# Review of a minibinder against a cupin family protein

The target was a quercetin dioxygenase-like cupin family protein from Actinomycetes.

Target sequence: MHKHSLEALAREMGQRAAEASSGRAARTVYGGHETRLRQTVIALRADAQLAEHANPGDTTLLVITGRLRLRAGEVSWEGRDGDLLAVPDAPHSVEALTDTAFLLTAVNR

The binder was a 94-residue minibinder with this starting sequence: HRRKKGKTKENSLKNPKNFEEFAINLYYASFNIEYGDDESAKRYIKELMYLADEYGEDEIYDILEDLYKKYDSLTEKQRQARVKRVKEIAKRRQ

Modelled complex:
């Protein structure tokens, strides 16, 4: 619980995403209702998408493995292994271009 | 009969700070339902139940308790429908 291997979590969540009908799996690795900071490892099967979300606070996305596209309105950004993306303070979505795992970090106001 | 709690403006969803806290927890409940992190989703649902009880929101509490108890037997769509209903009721307090 106190120490996590992002590599191992990416593999585990990737397998869960492949088995899930939605093509998605996640695990919260830090934080809850009692903290402002939250970190979640998310895996998407290739071509799976995250529905459009509005951030509750400042958010970054670190690609652990794979490739994804982050979209806000008509603007998009691609990310791959090791890329860190600042998630815009606007509705946004994520599309996995390959099987992808990433760390979402949010600080809620 | 435990309705003594949470009927002042300061201890209700009419207070903007309370509404913001409730909304953030509701966002994360929905998020974890969507991504299949059932343990995290259930923890947020329990926190929402605690807040609903503190704010005297009996209808919200009942919906959340049903969601919590039936969680494993519900589909993702059914879980999200209950979250959406809670969100609608909470917004009316604004």

The site on the target spanned several strands, including Arg24 to Thr28, Arg38, Ile42, Leu50 and Leu104. It also took in Arg16 on a helix and loop residues such as His33, His53 to Pro56, and Asn108. Every structure and binding outcome here came from computation, not experiment.

Each variant added one mutation to the working design, the best design up to that point. The starting design could not be placed reliably on the target, so its residues had no assignable contacts.

Variant 1. Glycine 36, in a binder loop, was changed to leucine. With this mutation, the binder was expected to bind less tightly. Its placement stayed uncertain, though the loop may have needed the backbone freedom that glycine allows.

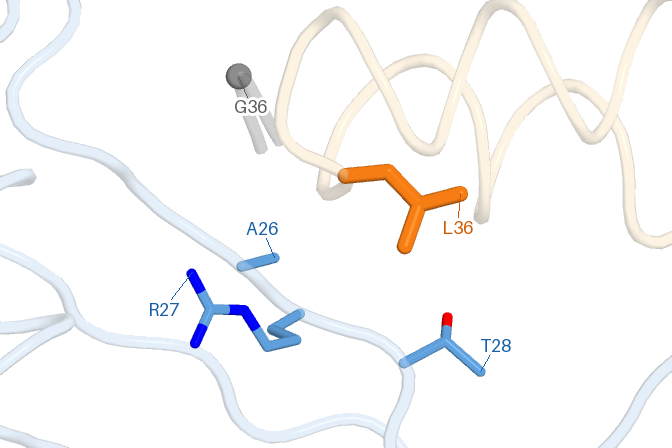
Glycine 36 to leucine, with the old binder overlaid on the new pose, the old residue gray, the new one orange, and target Ala26, Arg27 and Thr28 blue. Here and below, any dashes link polar atoms that lie close in one sampled model; the text goes by what most predictions agree on, which may be fewer bonds.

Variant 2. The next loop residue was mutated, aspartate 37 to serine, removing a negative charge. This variant was predicted to be the weaker binder. No dependable pose emerged to explain why.

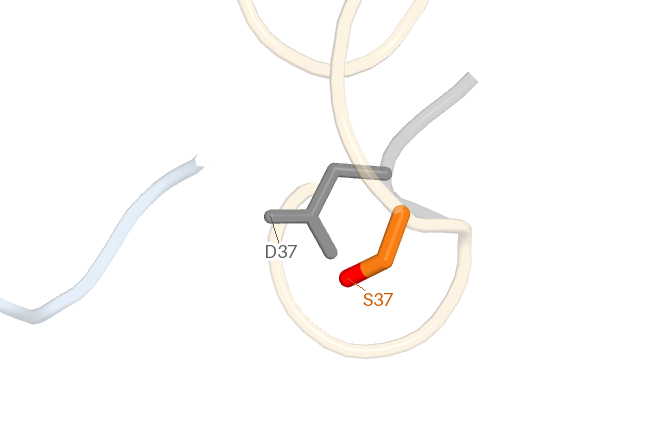
Aspartate 37 to serine, overlaid on the new pose, with no target residue close enough to draw.

Variant 3. Glutamate 76 to alanine trimmed an acidic side chain on the binder's fourth helix. Against the working design, it lowered computed affinity. The complex remained ill-defined, so the lost charge was only a possible cause.

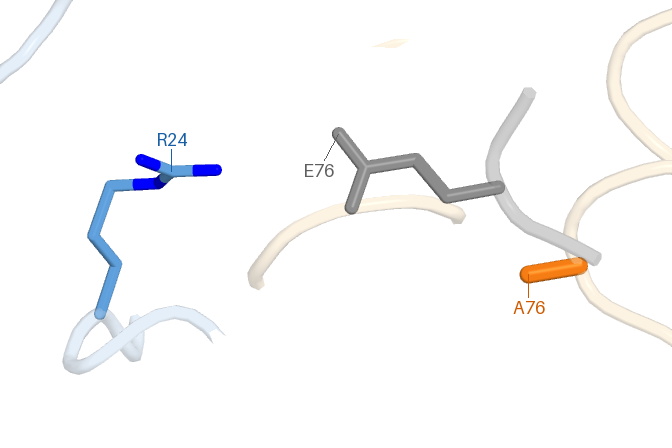
Glutamate 76 to alanine, with target Arg24.

Variant 4. Aspartate 37 to leucine put a hydrocarbon side chain of similar size in the binder loop. Weaker binding than the working design was predicted. There were no trustworthy contacts to interpret.

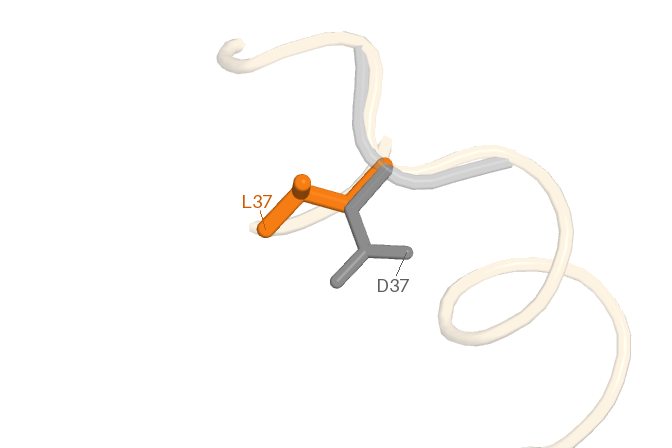
Aspartate 37 to leucine, overlaid on the new pose, with no target residue in drawing range.

Variant 5. Tyrosine 27 to serine removed an aromatic ring from the binder's first helix. The interface was modelled as less stable. The binder again lacked a settled position, but serine plausibly offered too little surface for packing.

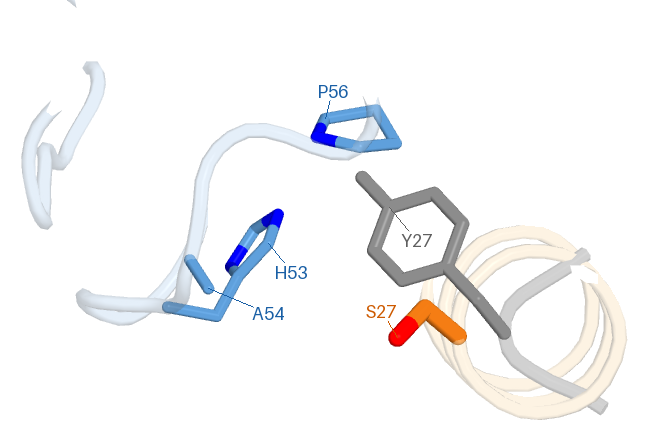
Tyrosine 27 to serine, with target His53, Ala54 and Pro56.

Variant 6. Aspartate 37 to methionine gave the binder loop a flexible, nonpolar side chain. Predicted binding was about unchanged, and the mutation was not kept. This variant could be placed, with Met37 resting against target Ala26 and Arg27, but that packing brought no clear advantage.

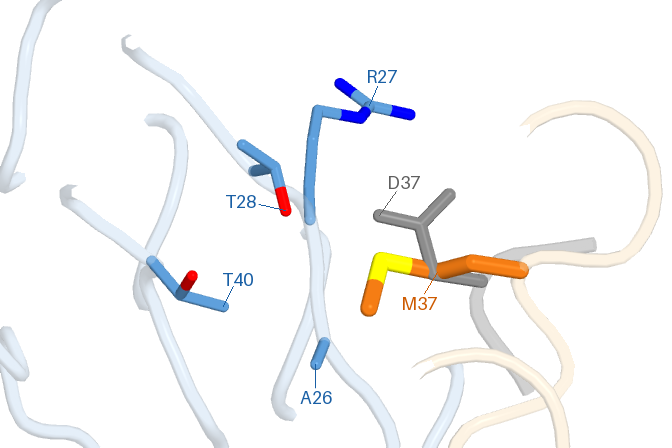
Aspartate 37 to methionine, with target Ala26, Arg27, Thr28 and Thr40.

Variant 7. Glutamate 34, on the binder's first helix, was changed to threonine. The binder was expected to hold the target less tightly. Contacts could not be assigned, though threonine's shorter reach and poorer fit to helices may both have mattered.

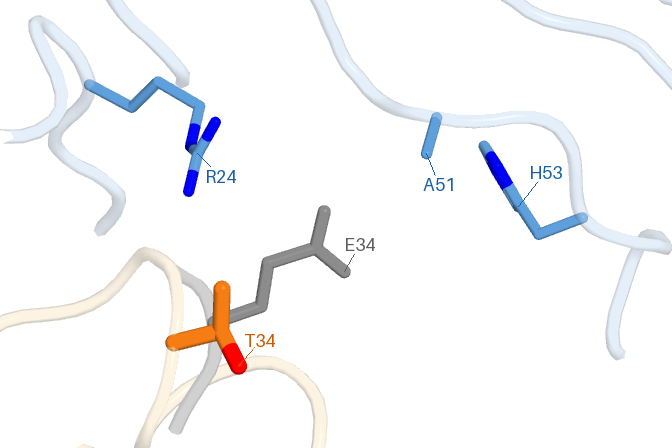
Glutamate 34 to threonine, with target Arg24, Ala51 and His53.

Variant 8. Aspartate 37 to threonine placed a neutral, branched side chain in the binder loop. This was computed to be a weaker binder than the working design. Its pose was too doubtful to supply a reason.

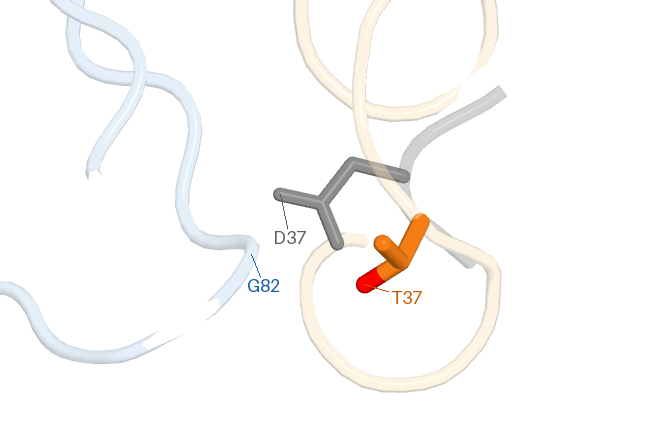
Aspartate 37 to threonine, overlaid on the new pose, with target Gly82.

Variant 9. Aspartate 37 to tryptophan brought a large aromatic ring to the same position. It lowered predicted affinity, and the binder's location stayed unclear. Taken with leucine and methionine, it suggested that hydrophobicity alone gained nothing here.

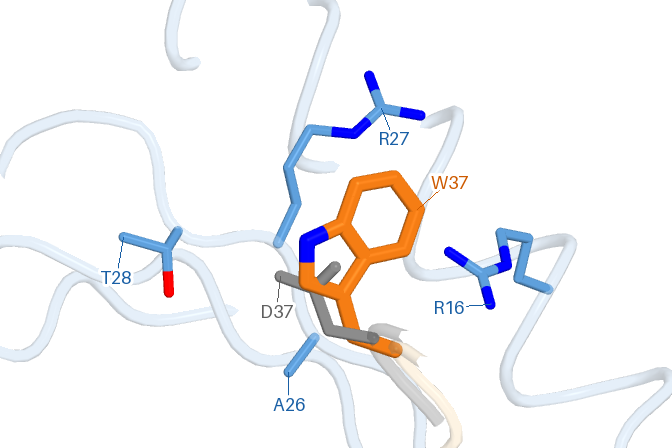
Aspartate 37 to tryptophan, with target Arg16, Ala26, Arg27 and Thr28.

Variant 10. Serine 40 to alanine removed a hydroxyl from the binder's second helix. Far stronger binding was predicted, and this variant became the working design. The binder now had a well-defined pose, yet Ala40 only grazed target Thr28, too little contact to explain the gain. Alanine favors helices more than serine does, so it may have steadied the second helix and the preceding loop, which lay against the target.

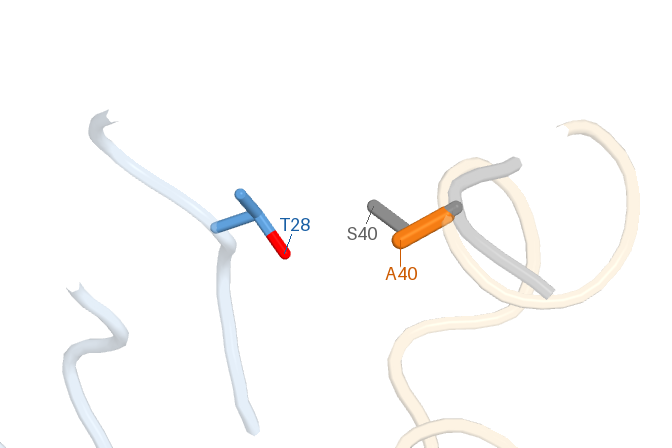
Serine 40 to alanine, with target Thr28.

Variant 11. Glutamate 76 to tyrosine replaced a fourth-helix residue that, in the new working design, formed a salt bridge with target Arg24. The interface was modelled as far less stable. The defined pose was lost, plausibly because a neutral ring could not replace the charge pairing.

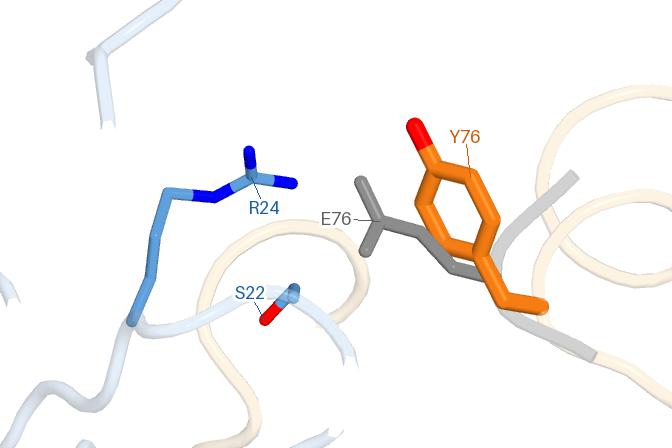
Glutamate 76 to tyrosine, with target Ser22 and Arg24.

Variant 12. Glutamate 76 to asparagine swapped the same partner of target Arg24 for a shorter amide. The mutation was predicted to weaken binding greatly, and it left no reliable pose. Polarity alone seemed insufficient, and the alanine, tyrosine and asparagine results all fitted a need for negative charge within reach of the arginine.

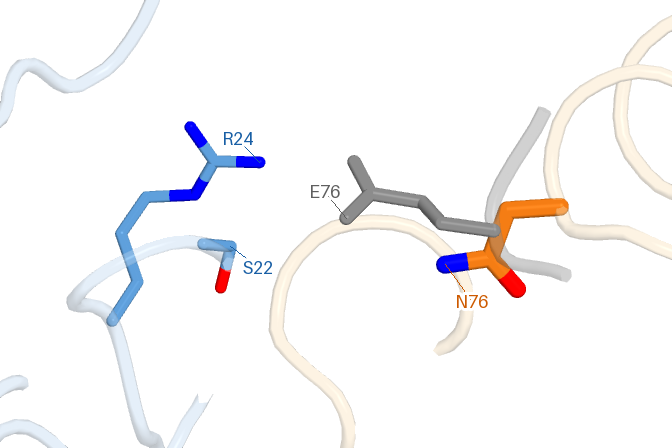
Glutamate 76 to asparagine, with target Ser22 and Arg24.

Variant 13. Glycine 36 to tyrosine altered the loop residue whose backbone hydrogen-bonded to target Arg16. The binder was expected to bind far less tightly, and could no longer be placed with confidence. As with leucine, a bulky side chain probably crowded the loop or disfavored its backbone shape.

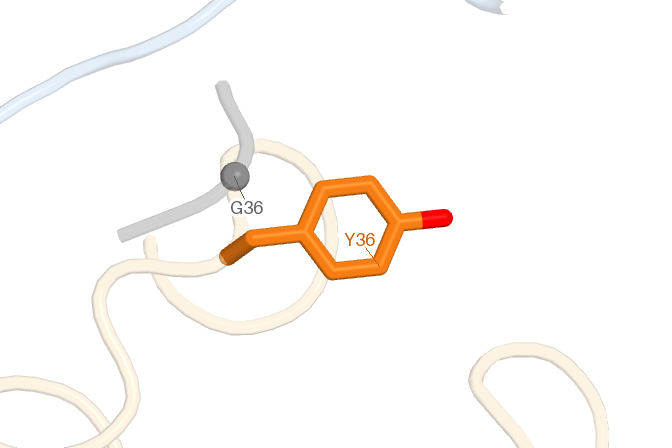
Glycine 36 to tyrosine, with no target residue near enough to show.

Variant 14. Glutamate 34 to lysine reversed a charge on the first helix. The glutamate had hydrogen-bonded to target His53 and the backbone of target Ala51, while its own backbone bonded to target Arg24. The variant was predicted to be much the weaker binder. Its pose was uncertain, perhaps because lysine's side chain could not accept those hydrogen bonds and put a positive charge near Arg24.

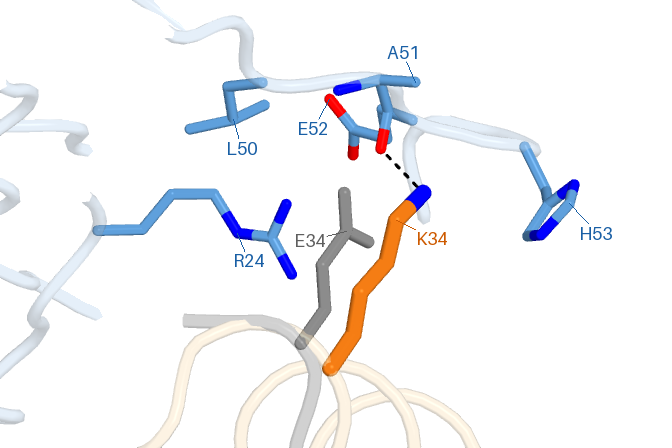
Glutamate 34 to lysine, with target Arg24, Leu50, Ala51, Glu52 and His53.

Variant 15. Tyrosine 27 to tryptophan enlarged a first-helix residue that lay against target Pro56 and hydrogen-bonded to the backbone of target Ala54. It sharply lowered computed affinity, and no dependable pose remained. Since serine had also fared worse, this target loop seemed to suit a ring and a hydroxyl together, at tyrosine's reach.

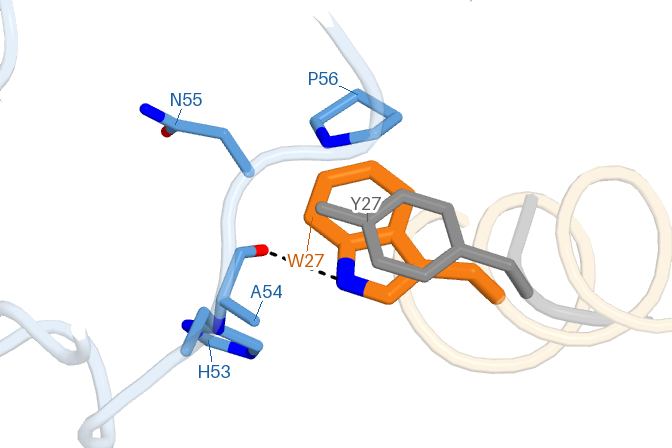
Tyrosine 27 to tryptophan, with target His53, Ala54, Asn55 and Pro56.

Variant 16. Glutamate 34 to isoleucine put a nonpolar side chain where the acid had bonded to target Ala51 and His53. Far weaker binding was predicted, with no clear placement. Threonine, lysine and isoleucine all lacked the carboxylate, making its loss the simplest shared explanation.

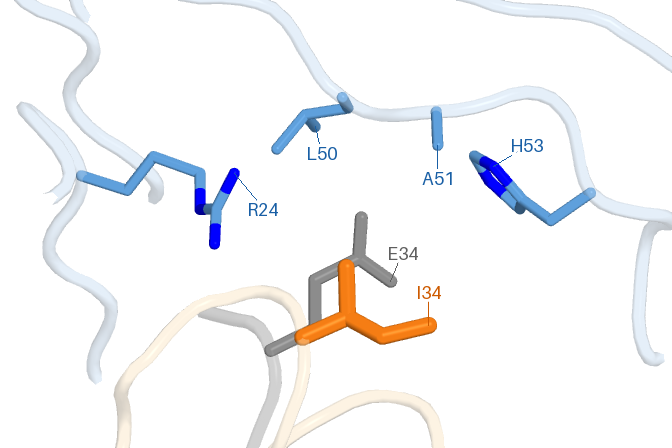
Glutamate 34 to isoleucine, with target Arg24, Leu50, Ala51 and His53.

Variant 17. Glutamate 47 to tyrosine changed a second-helix residue that leaned on target His33. The interface was modelled as more stable, and the mutation joined Ala40 in the working design. Tyr47 still met His33, and its flat ring probably made a better packing partner for the histidine. Elsewhere, binder Tyr28 stopped packing against target Asn108.

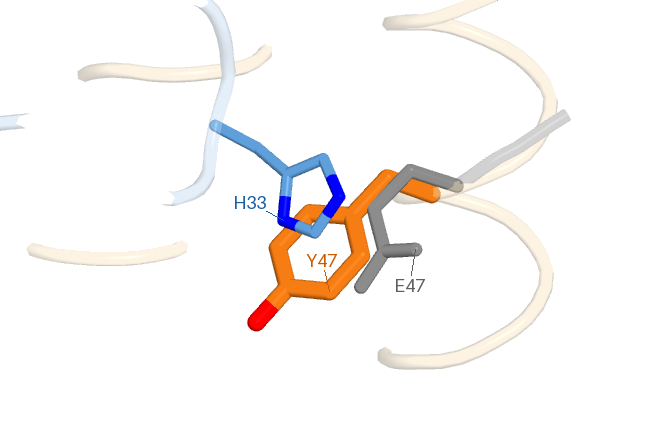
Glutamate 47 to tyrosine, with target His33.

Variant 18. Tyrosine 35 to alanine shortened the residue at the end of the first helix. The tyrosine had packed against target Ile42 and Leu50, and its backbone had hydrogen-bonded to that of target Ala26. The mutation was predicted to strengthen binding and was kept. Ala35 gave up that packing but bonded backbone to backbone with target Ala25 as well as Ala26. Binder Glu34 gained packing against target Leu50 and Ala51, and binder Tyr27 gained a hydrogen bond to target Asn55, while binder Ile24 lost contact with target Pro56 and Asn108. Removing the ring may have let the helix end settle closer to the target strand.

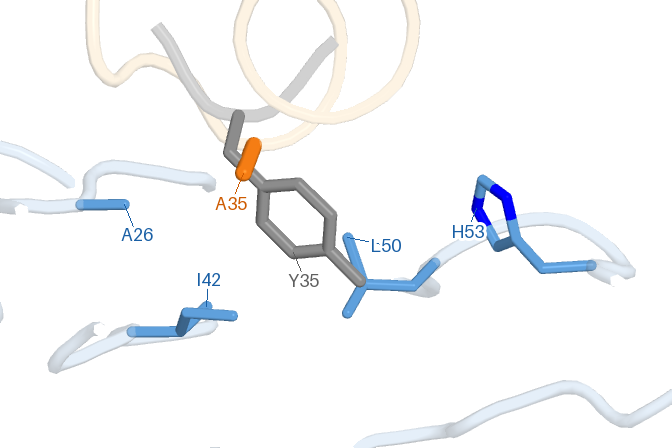
Tyrosine 35 to alanine, with target Ala26, Ile42, Leu50 and His53.

The best design overall combined serine 40 to alanine, glutamate 47 to tyrosine and tyrosine 35 to alanine. It was predicted to bind far better than the starting design, with a confidently modelled interface.

Final sequence: HRRKKGKTKENSLKNPKNFEEFAINLYYASFNIEAGDDEAAKRYIKYLMYLADEYGEDEIYDILEDLYKKYDSLTEKQRQARVKRVKEIAKRRQ

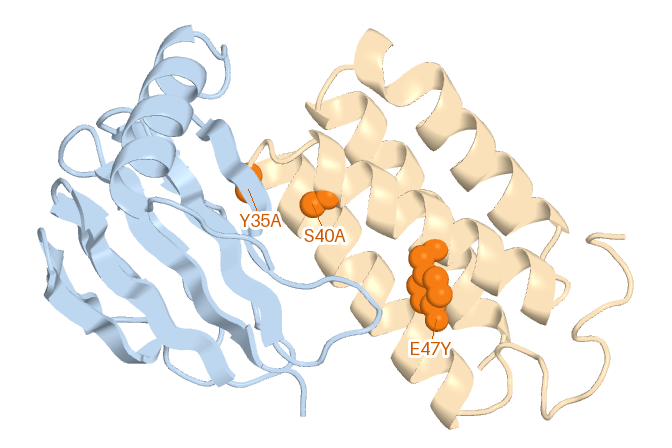
The final complex, with the target pale blue, the binder pale orange, and the side chains that differ from the start as orange spheres.

For this target, the predictions favored small binder residues near the target's Arg24 to Thr28 strand: alanine at 35 for backbone pairing, glycine at 36 by target Arg16, and alanine at 40. Binder Asp37 packed against target Ala26 and Arg27 and hydrogen-bonded to Thr28, and of its replacements only methionine matched it. Glutamate was favored at 34, for hydrogen bonds to target Ala51 and His53, and at 76, for the salt bridge to target Arg24.

Aromatic side chains carried the rest of the modelled interface. Tyrosine was favored at 27, against target Asn55 and Pro56, and at 47, against target His33. Binder Tyr28 met target Arg38, Pro56 and Asn108, binder Phe31 covered target Ile42 and Leu104, and binder Tyr44 engaged target Gly32, His33 and Arg38, although these positions were never varied. The predictions argued against bulk at 35 or 36, against removing either glutamate, and against shrinking or enlarging Tyr27.